Q: What surface of the target does the binder cover?

A: The target is a bacterial ribonuclease HI family protein. The binder, a nanobody, covers a largely hydrophobic patch where strands meet helices, along with the end of the chain. Every structure and outcome here comes from computation, with no measurement behind it.

Q: These are the sequences, numbered sequentially rather than by an antibody scheme.

Target: MITAYFDGGARSNPGPAGYGVYIVDDLGNVLAELHGSLGIATNNVAEYSGLIAALQWAIDHDVTALTVKGDSLLIIEQMRGNYKVKNEGLKPLHMKARLLVMQIGNVAFQHVPREQNKDADRLSNVGMDDNP

Starting nanobody: QVQLQESGGGLVQAGGSLRLSCAASGRSISTYSMGWFRQAPGKEREFVAAVNWSGGSTYYADSVKGRFTISRDNAKNTVFLQMNSLKPEDTAVYYCAGTDLSEPIAARILYDYWGKGTQVTVSS

Structure prediction before any mutation:
Amino acid sequence: MITAYFDGGARSNPGPAGYGVYIVDDLGNVLAELHGSLGIATNNVAEYSGLIAALQWAIDHDVTALTVKGDSLLIIEQMRGNYKVKNEGLKPLHMKARLLVMQIGNVAFQHVPREQNKDADRLSNVGMDDNP
Amino acid sequence: QVQLQESGGGLVQAGGSLRLSCAASGRSISTYSMGWFRQAPGKEREFVAAVNWSGGSTYYADSVKGRFTISRDNAKNTVFLQMNSLKPEDTAVYYCAGTDLSEPIAARILYDYWGKGTQVTVSS
Repeated sequence: MITAYFDGGARSNPGPAGYGVYIVDDLGNVLAELHGSLGIATNNVAEYSGLIAALQWAIDHDVTALTVKGDSLLIIEQMRGNYKVKNEGLKPLHMKARLLVMQIGNVAFQHVPREQNKDADRLSNVGMDDNP
Repeated sequence: QVQLQESGGGLVQAGGSLRLSCAASGRSISTYSMGWFRQAPGKEREFVAAVNWSGGSTYYADSVKGRFTISRDNAKNTVFLQMNSLKPEDTAVYYCAGTDLSEPIAARILYDYWGKGTQVTVSS
């Protein structure tokens, strides 16, 4: 079982933004630590960017079953199909994430408290601080 | 699907200039935000510049700000990167990329359409 944690944030909303992804297996091995900078963006754009990075990593590594965890209830529930995506700026990101899920095949989404998402949060701060 | 083809790369002396072009085919880019990325040997692909669909909003990496200018000509379905005051550190393969997001954005993972790249080599 492979689990990917994602997070994203901005230093102002909008502001210098970044994302982080922390990927582990069920033996406790760290498979990846990903991060990236977005330039100026909102928190929700940064969160979706982290999700997309996690899903793309799974595709790149031929992973066909993945548990994805994040501390954004909005994004987790949008991906689970329980919340509609009303924000026009988020619709393209949601669609991209949905297409990546279809390519992987077996993806489960779980909301976690912020305290259980510390590694992805740390990596998102690296992304925010490395803004070009 | 949109297909992107870069041109205008080559060998240039430090302090010189080059203009890269990115011709799009298959679909109009007039609704896409466009960007330039570059990849030096042994390094990860890094953001250079981005421009929104209309050309009205741009964003640049700090390492190129003031030296490089991104622009677009939607009538010709083409994006440009004017590179001035070139340094050896600018040596890389340069890639054109497109996304349907409304703002210019630096994150490589958010770009869906990519060109094949063009080599730029800046000699001392």

Each variant makes one swap in the best design so far. What does L101F do in CDR3, where the leucine rests against target P92 and L93?

A: It is predicted to strengthen binding greatly and is carried forward. The phenylalanine keeps target L93 and trades P92 for V45, while binder A107 gains a backbone hydrogen bond to target S37. The larger ring probably fills the hydrophobic space between the helices better.

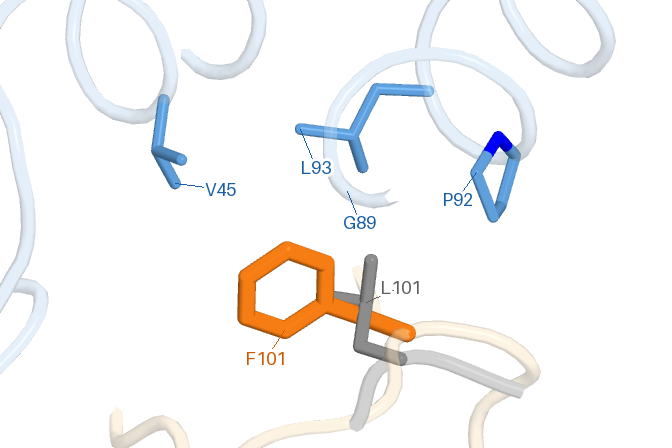
L101F beside target V45, G89, P92 and L93, with the old side chain gray, the new one orange and target residues blue. These views use one predicted model apiece and draw its polar contacts as dashes; the text follows the consensus of the predictions, so the two can differ.

Q: D112 in CDR3 forms a salt bridge with target K96. What about D112E?

A: Computed binding goes down sharply. The bridge survives, but the binder loses contacts with target P132 and the hydrogen bond to S37. Accommodating the longer side chain may shift the whole nanobody.

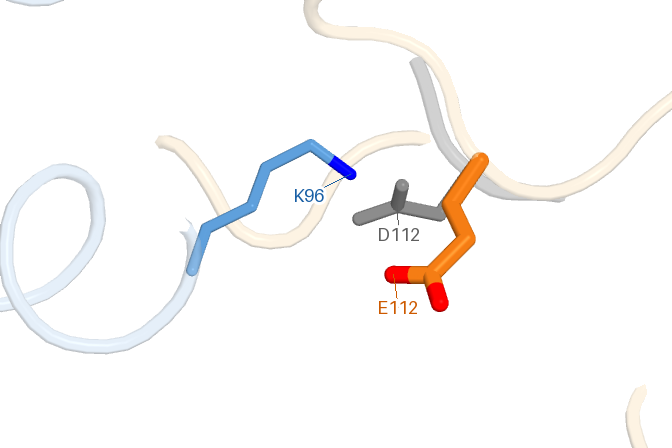
D112E with target K96.

Q: P104, also in CDR3, has no steady contact with the target. How does P104A fare?

A: It outperforms in silico and joins L101F in the best design so far. The alanine only grazes target I40, which explains little. Removing proline's backbone constraint may let the loop settle more comfortably.

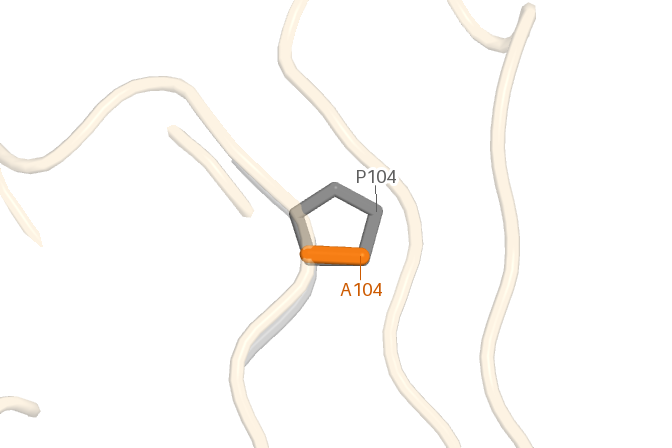
P104A, with no target residue close enough to draw.

Q: A106 in CDR3 lies against target L38, and their backbones share a hydrogen bond. What happens with A106L?

A: The predicted effect is strongly negative. Leucine contacts target L38, G39 and P132, but the hydrogen bond disappears, and binder Y59, I105 and A107 lose contacts with the strand. The extra bulk seems to pry the loop away.

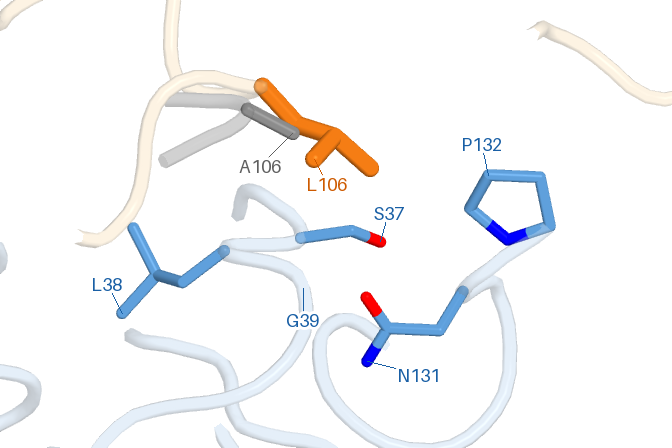
A106L with target S37, L38, G39, N131 and P132.

Q: And D112S, at the aspartate paired with target K96?

A: This variant is expected to be a weaker binder. Serine hydrogen-bonds to the lysine but offers no opposing charge. Taken with the glutamate result, this suggests that both charge and length matter.

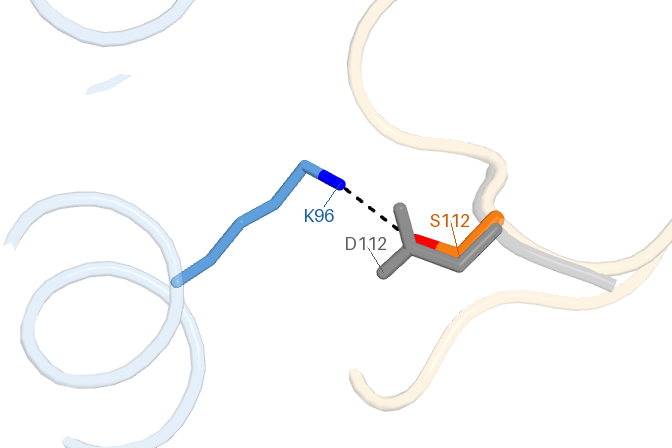
D112S with target K96.

Q: F101 sits against target V45 and L93. With A104 now in place, what does F101L do?

A: It underperforms in silico by a wide margin. Leucine returns to target P92 and L93, giving up V45, while binder I105 loses target L38 and binder I109 loses target I52. The ring apparently helps seat the rest of the loop.

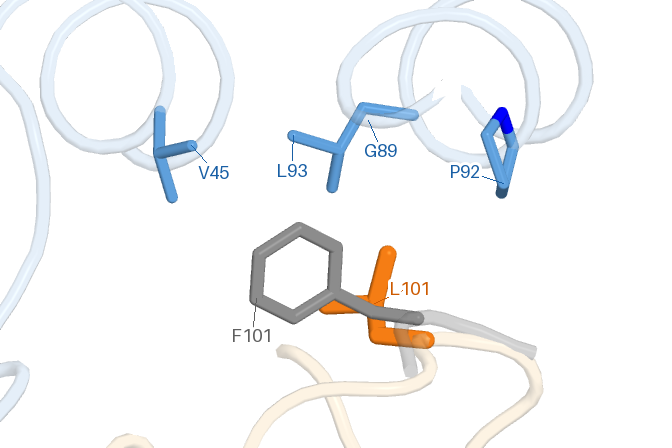
F101L with target V45, G89, P92 and L93.

Q: What about A106R, where the alanine meets target L38 through both backbone and packing?

A: Computed binding falls steeply, and the nanobody cannot be placed reliably on the target, so there are no new contacts to read. A long, charged side chain probably has no room so near the strand.

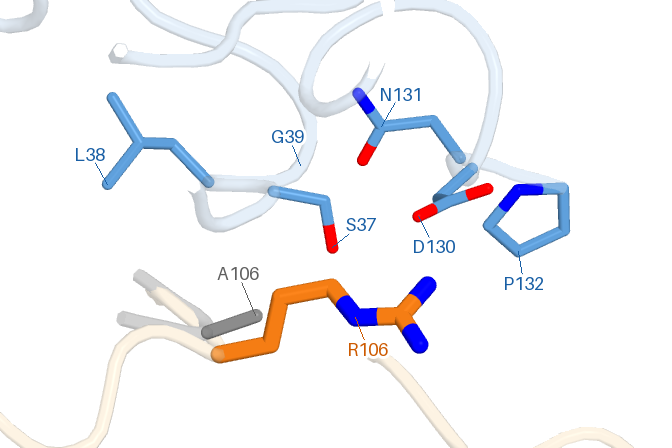
A106R with target S37, L38, G39, D130, N131 and P132.

Q: D100 in CDR3 just brushes target P92. Does D100S matter?

A: Predicted binding is essentially unchanged, so the aspartate stays. Serine brushes the same proline, and although the binder loses contacts from Y59 to target P132 and from I109 to target I52, there is no clear cost. Charge seems unimportant at this edge.

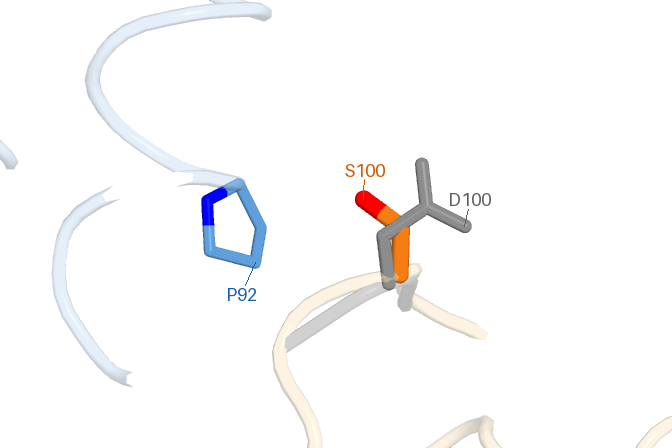
D100S with target P92.

Q: I105 in CDR3 leans on target L38. How does I105L compare?

A: It is predicted to weaken binding greatly. Leucine makes only glancing contact with target L38, I40, A41 and V45, while binder Y59 loses target I40 and binder L110 loses target L93. The two side chains are equal in size, so isoleucine's branch near the backbone probably provides the fit.

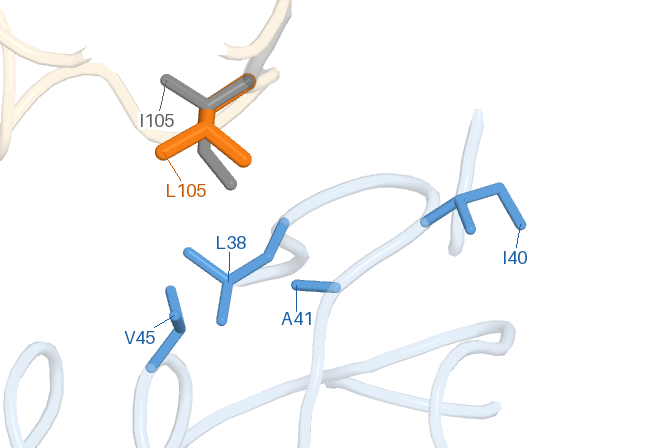
I105L with target L38, I40, A41 and V45.

Q: S102 in CDR3 makes no lasting target contact. What comes of S102K?

A: The predicted effect is positive, and the swap is kept alongside L101F and P104A. Lysine makes no lasting contact either, so the interface does not explain the gain. Longer-range electrostatics or an effect on loop shape is possible.

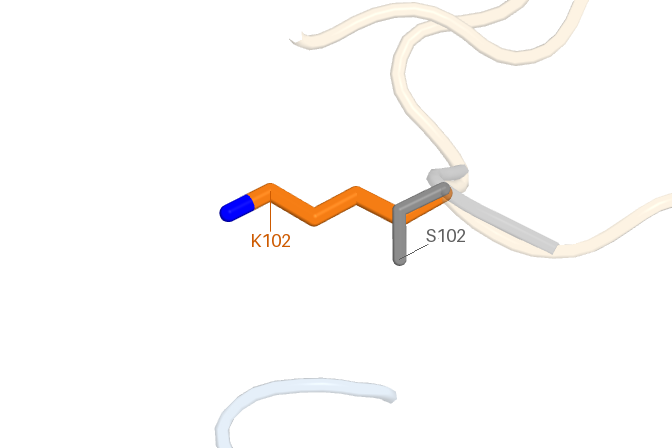
S102K, with no target residue near enough to show.

Q: R108 is another CDR3 residue without a steady partner on the target. What about R108E?

A: The predicted effect is neutral, and arginine is retained. Glutamate finds no partner either, which probably explains why reversing the charge is tolerated.

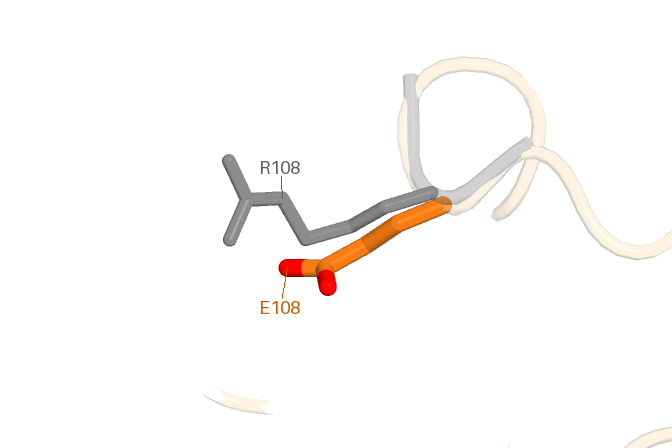
R108E, with no target residue within drawing distance.

Q: In CDR1, S28 has no consistent contact with the target. What does S28T do?

A: It performs about the same in silico and is not adopted. Threonine also stays clear of the target, as might be expected for a small change outside the interface.

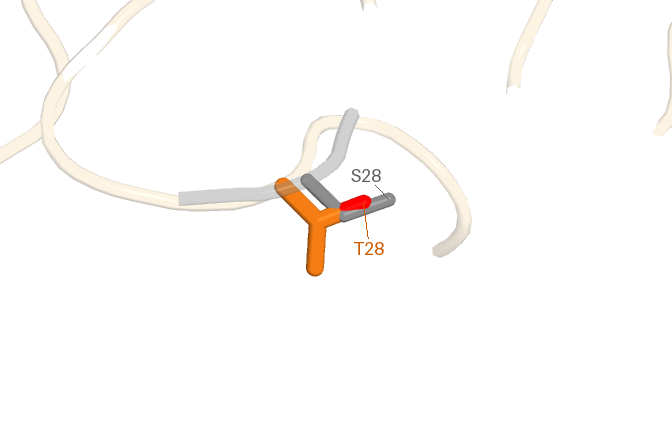
S28T, with no target residue close enough to appear.

Q: Y59 in CDR2 covers target G39 and I40. How does Y59R fare?

A: It is expected to be a much weaker binder, and no dependable bound arrangement emerges. Glycine leaves the strand's backbone exposed, a surface that likely suits a flat ring better than a flexible, charged chain.

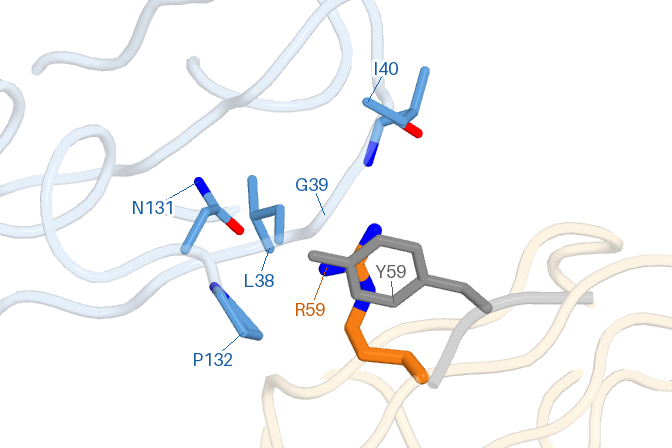
Y59R with target L38, G39, I40, N131 and P132.

Q: A106 now touches target P132 as well as L38, and still has its backbone hydrogen bond. What about A106Q?

A: The predicted effect is strongly negative, and the binder's position becomes uncertain. Hydrophobic, charged and neutral polar replacements all fare badly here, which points to size as the shared problem.

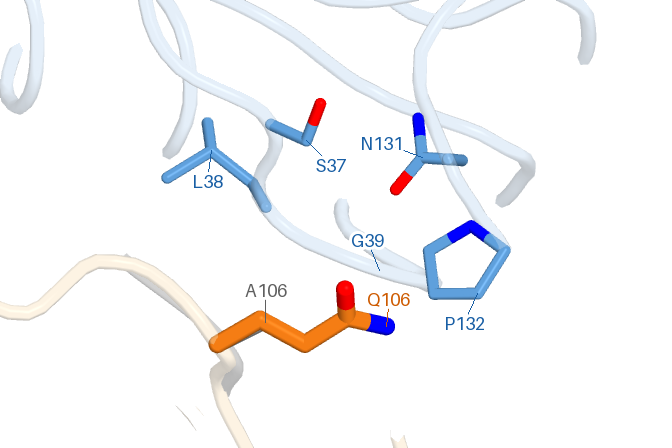
A106Q with target S37, L38, G39, N131 and P132.

Q: What does Y59T do to the tyrosine's spot over target G39 and I40?

A: Computed binding goes down a long way. Threonine reaches neither residue and only skims target P132, with which binder A61 loses contact. It is probably too short to cover the strand.

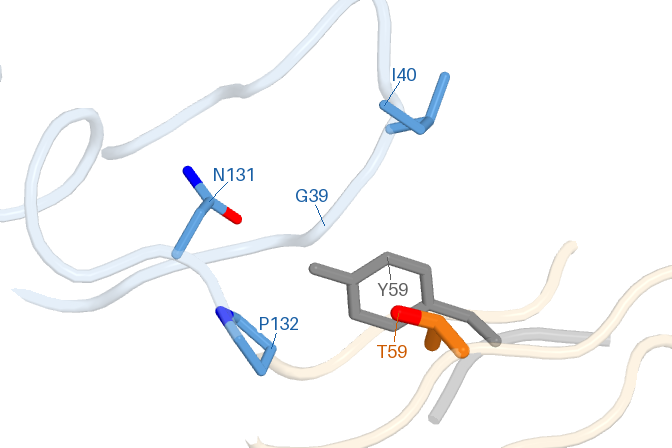
Y59T with target G39, I40, N131 and P132.

Q: And Y59L, at that same contact with target G39 and I40?

A: It underperforms heavily in silico. Leucine keeps target G39 but not I40, and target P132 loses both its contact with binder A61 and its backbone hydrogen bond with binder D62. Hydrophobicity alone seems insufficient without tyrosine's reach and flat face.

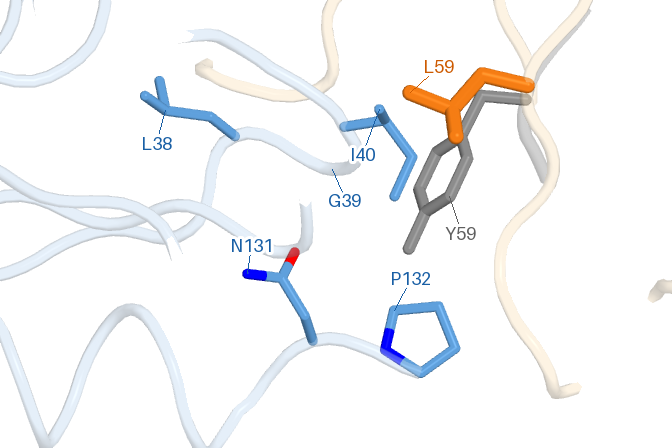
Y59L with target L38, G39, I40, N131 and P132.

Q: A107 in CDR3 nestles against target L38. What happens with A107I?

A: It is predicted to weaken binding severely, leaving no trustworthy model of the complex. Like its neighbor at 106, this position probably lies too close to the target for a bulky side chain.

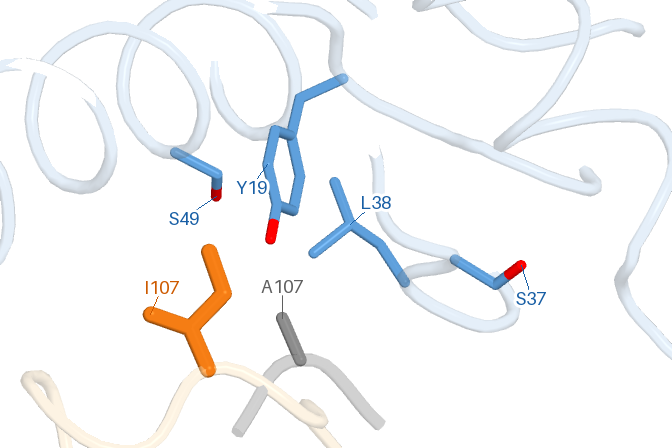
A107I with target Y19, S37, L38 and S49.

Q: How about F101V, where the ring spans target V45 and L93?

A: Computed binding drops substantially. Valine keeps only target L93. Binder D100 gains contact with target P92, but binder I109 loses target Y19, and binder A61 and D62 lose interactions with target P132. Like leucine, valine seems too small to span the gap.

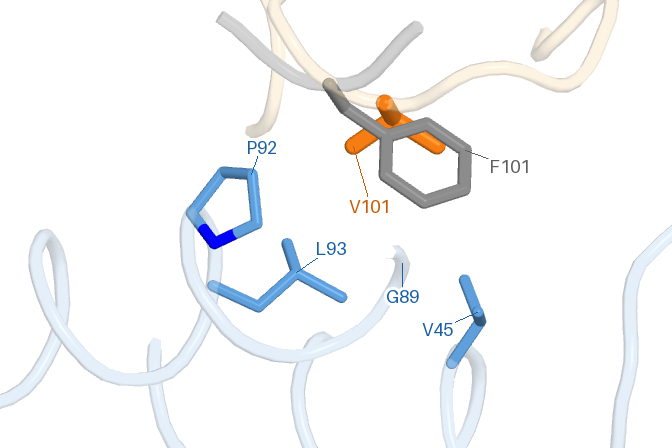
F101V with target V45, G89, P92 and L93.

Q: Which design comes out best overall?

A: The one carrying L101F, S102K and P104A. It is expected to be a much stronger binder than the start, and its interface is modelled with confidence.

Final nanobody: QVQLQESGGGLVQAGGSLRLSCAASGRSISTYSMGWFRQAPGKEREFVAAVNWSGGSTYYADSVKGRFTISRDNAKNTVFLQMNSLKPEDTAVYYCAGTDFKEAIAARILYDYWGKGTQVTVSS

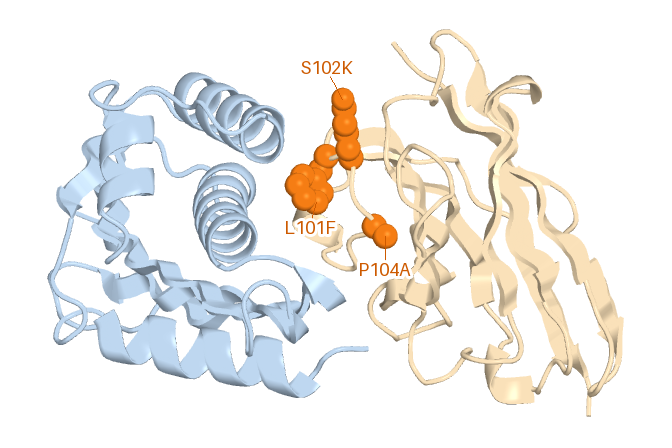
The whole final complex, with the target pale blue, the binder pale orange and the changed side chains as orange spheres.

Q: What does this target want from a binder?

A: The predictions favor a closely fitted, mostly hydrophobic CDR3. That means phenylalanine at 101 across target V45 and L93, isoleucine at 105 against target L38, and small alanines at 106 and 107, where the loop's backbone meets the strand. They also favor aspartate at 112 opposite target K96, and tyrosine at CDR2 position 59 over target G39 and I40.

Binder I109 and L110 add hydrophobic contact with the target's helices, and framework residues F47, A61 and D62 hold target P132, though no variant tests these positions. Lysine at 102 and alanine at 104 are favored for less clear reasons, while the swaps at 28, 100 and 108 make little predicted difference.

The predictions argue against adding bulk at 106 or 107, giving up the ring at 59 or 101, and removing the charge at 112. Even conservative swaps such as I105L and D112E carry a large computed cost, so shape appears to matter as much as chemical class.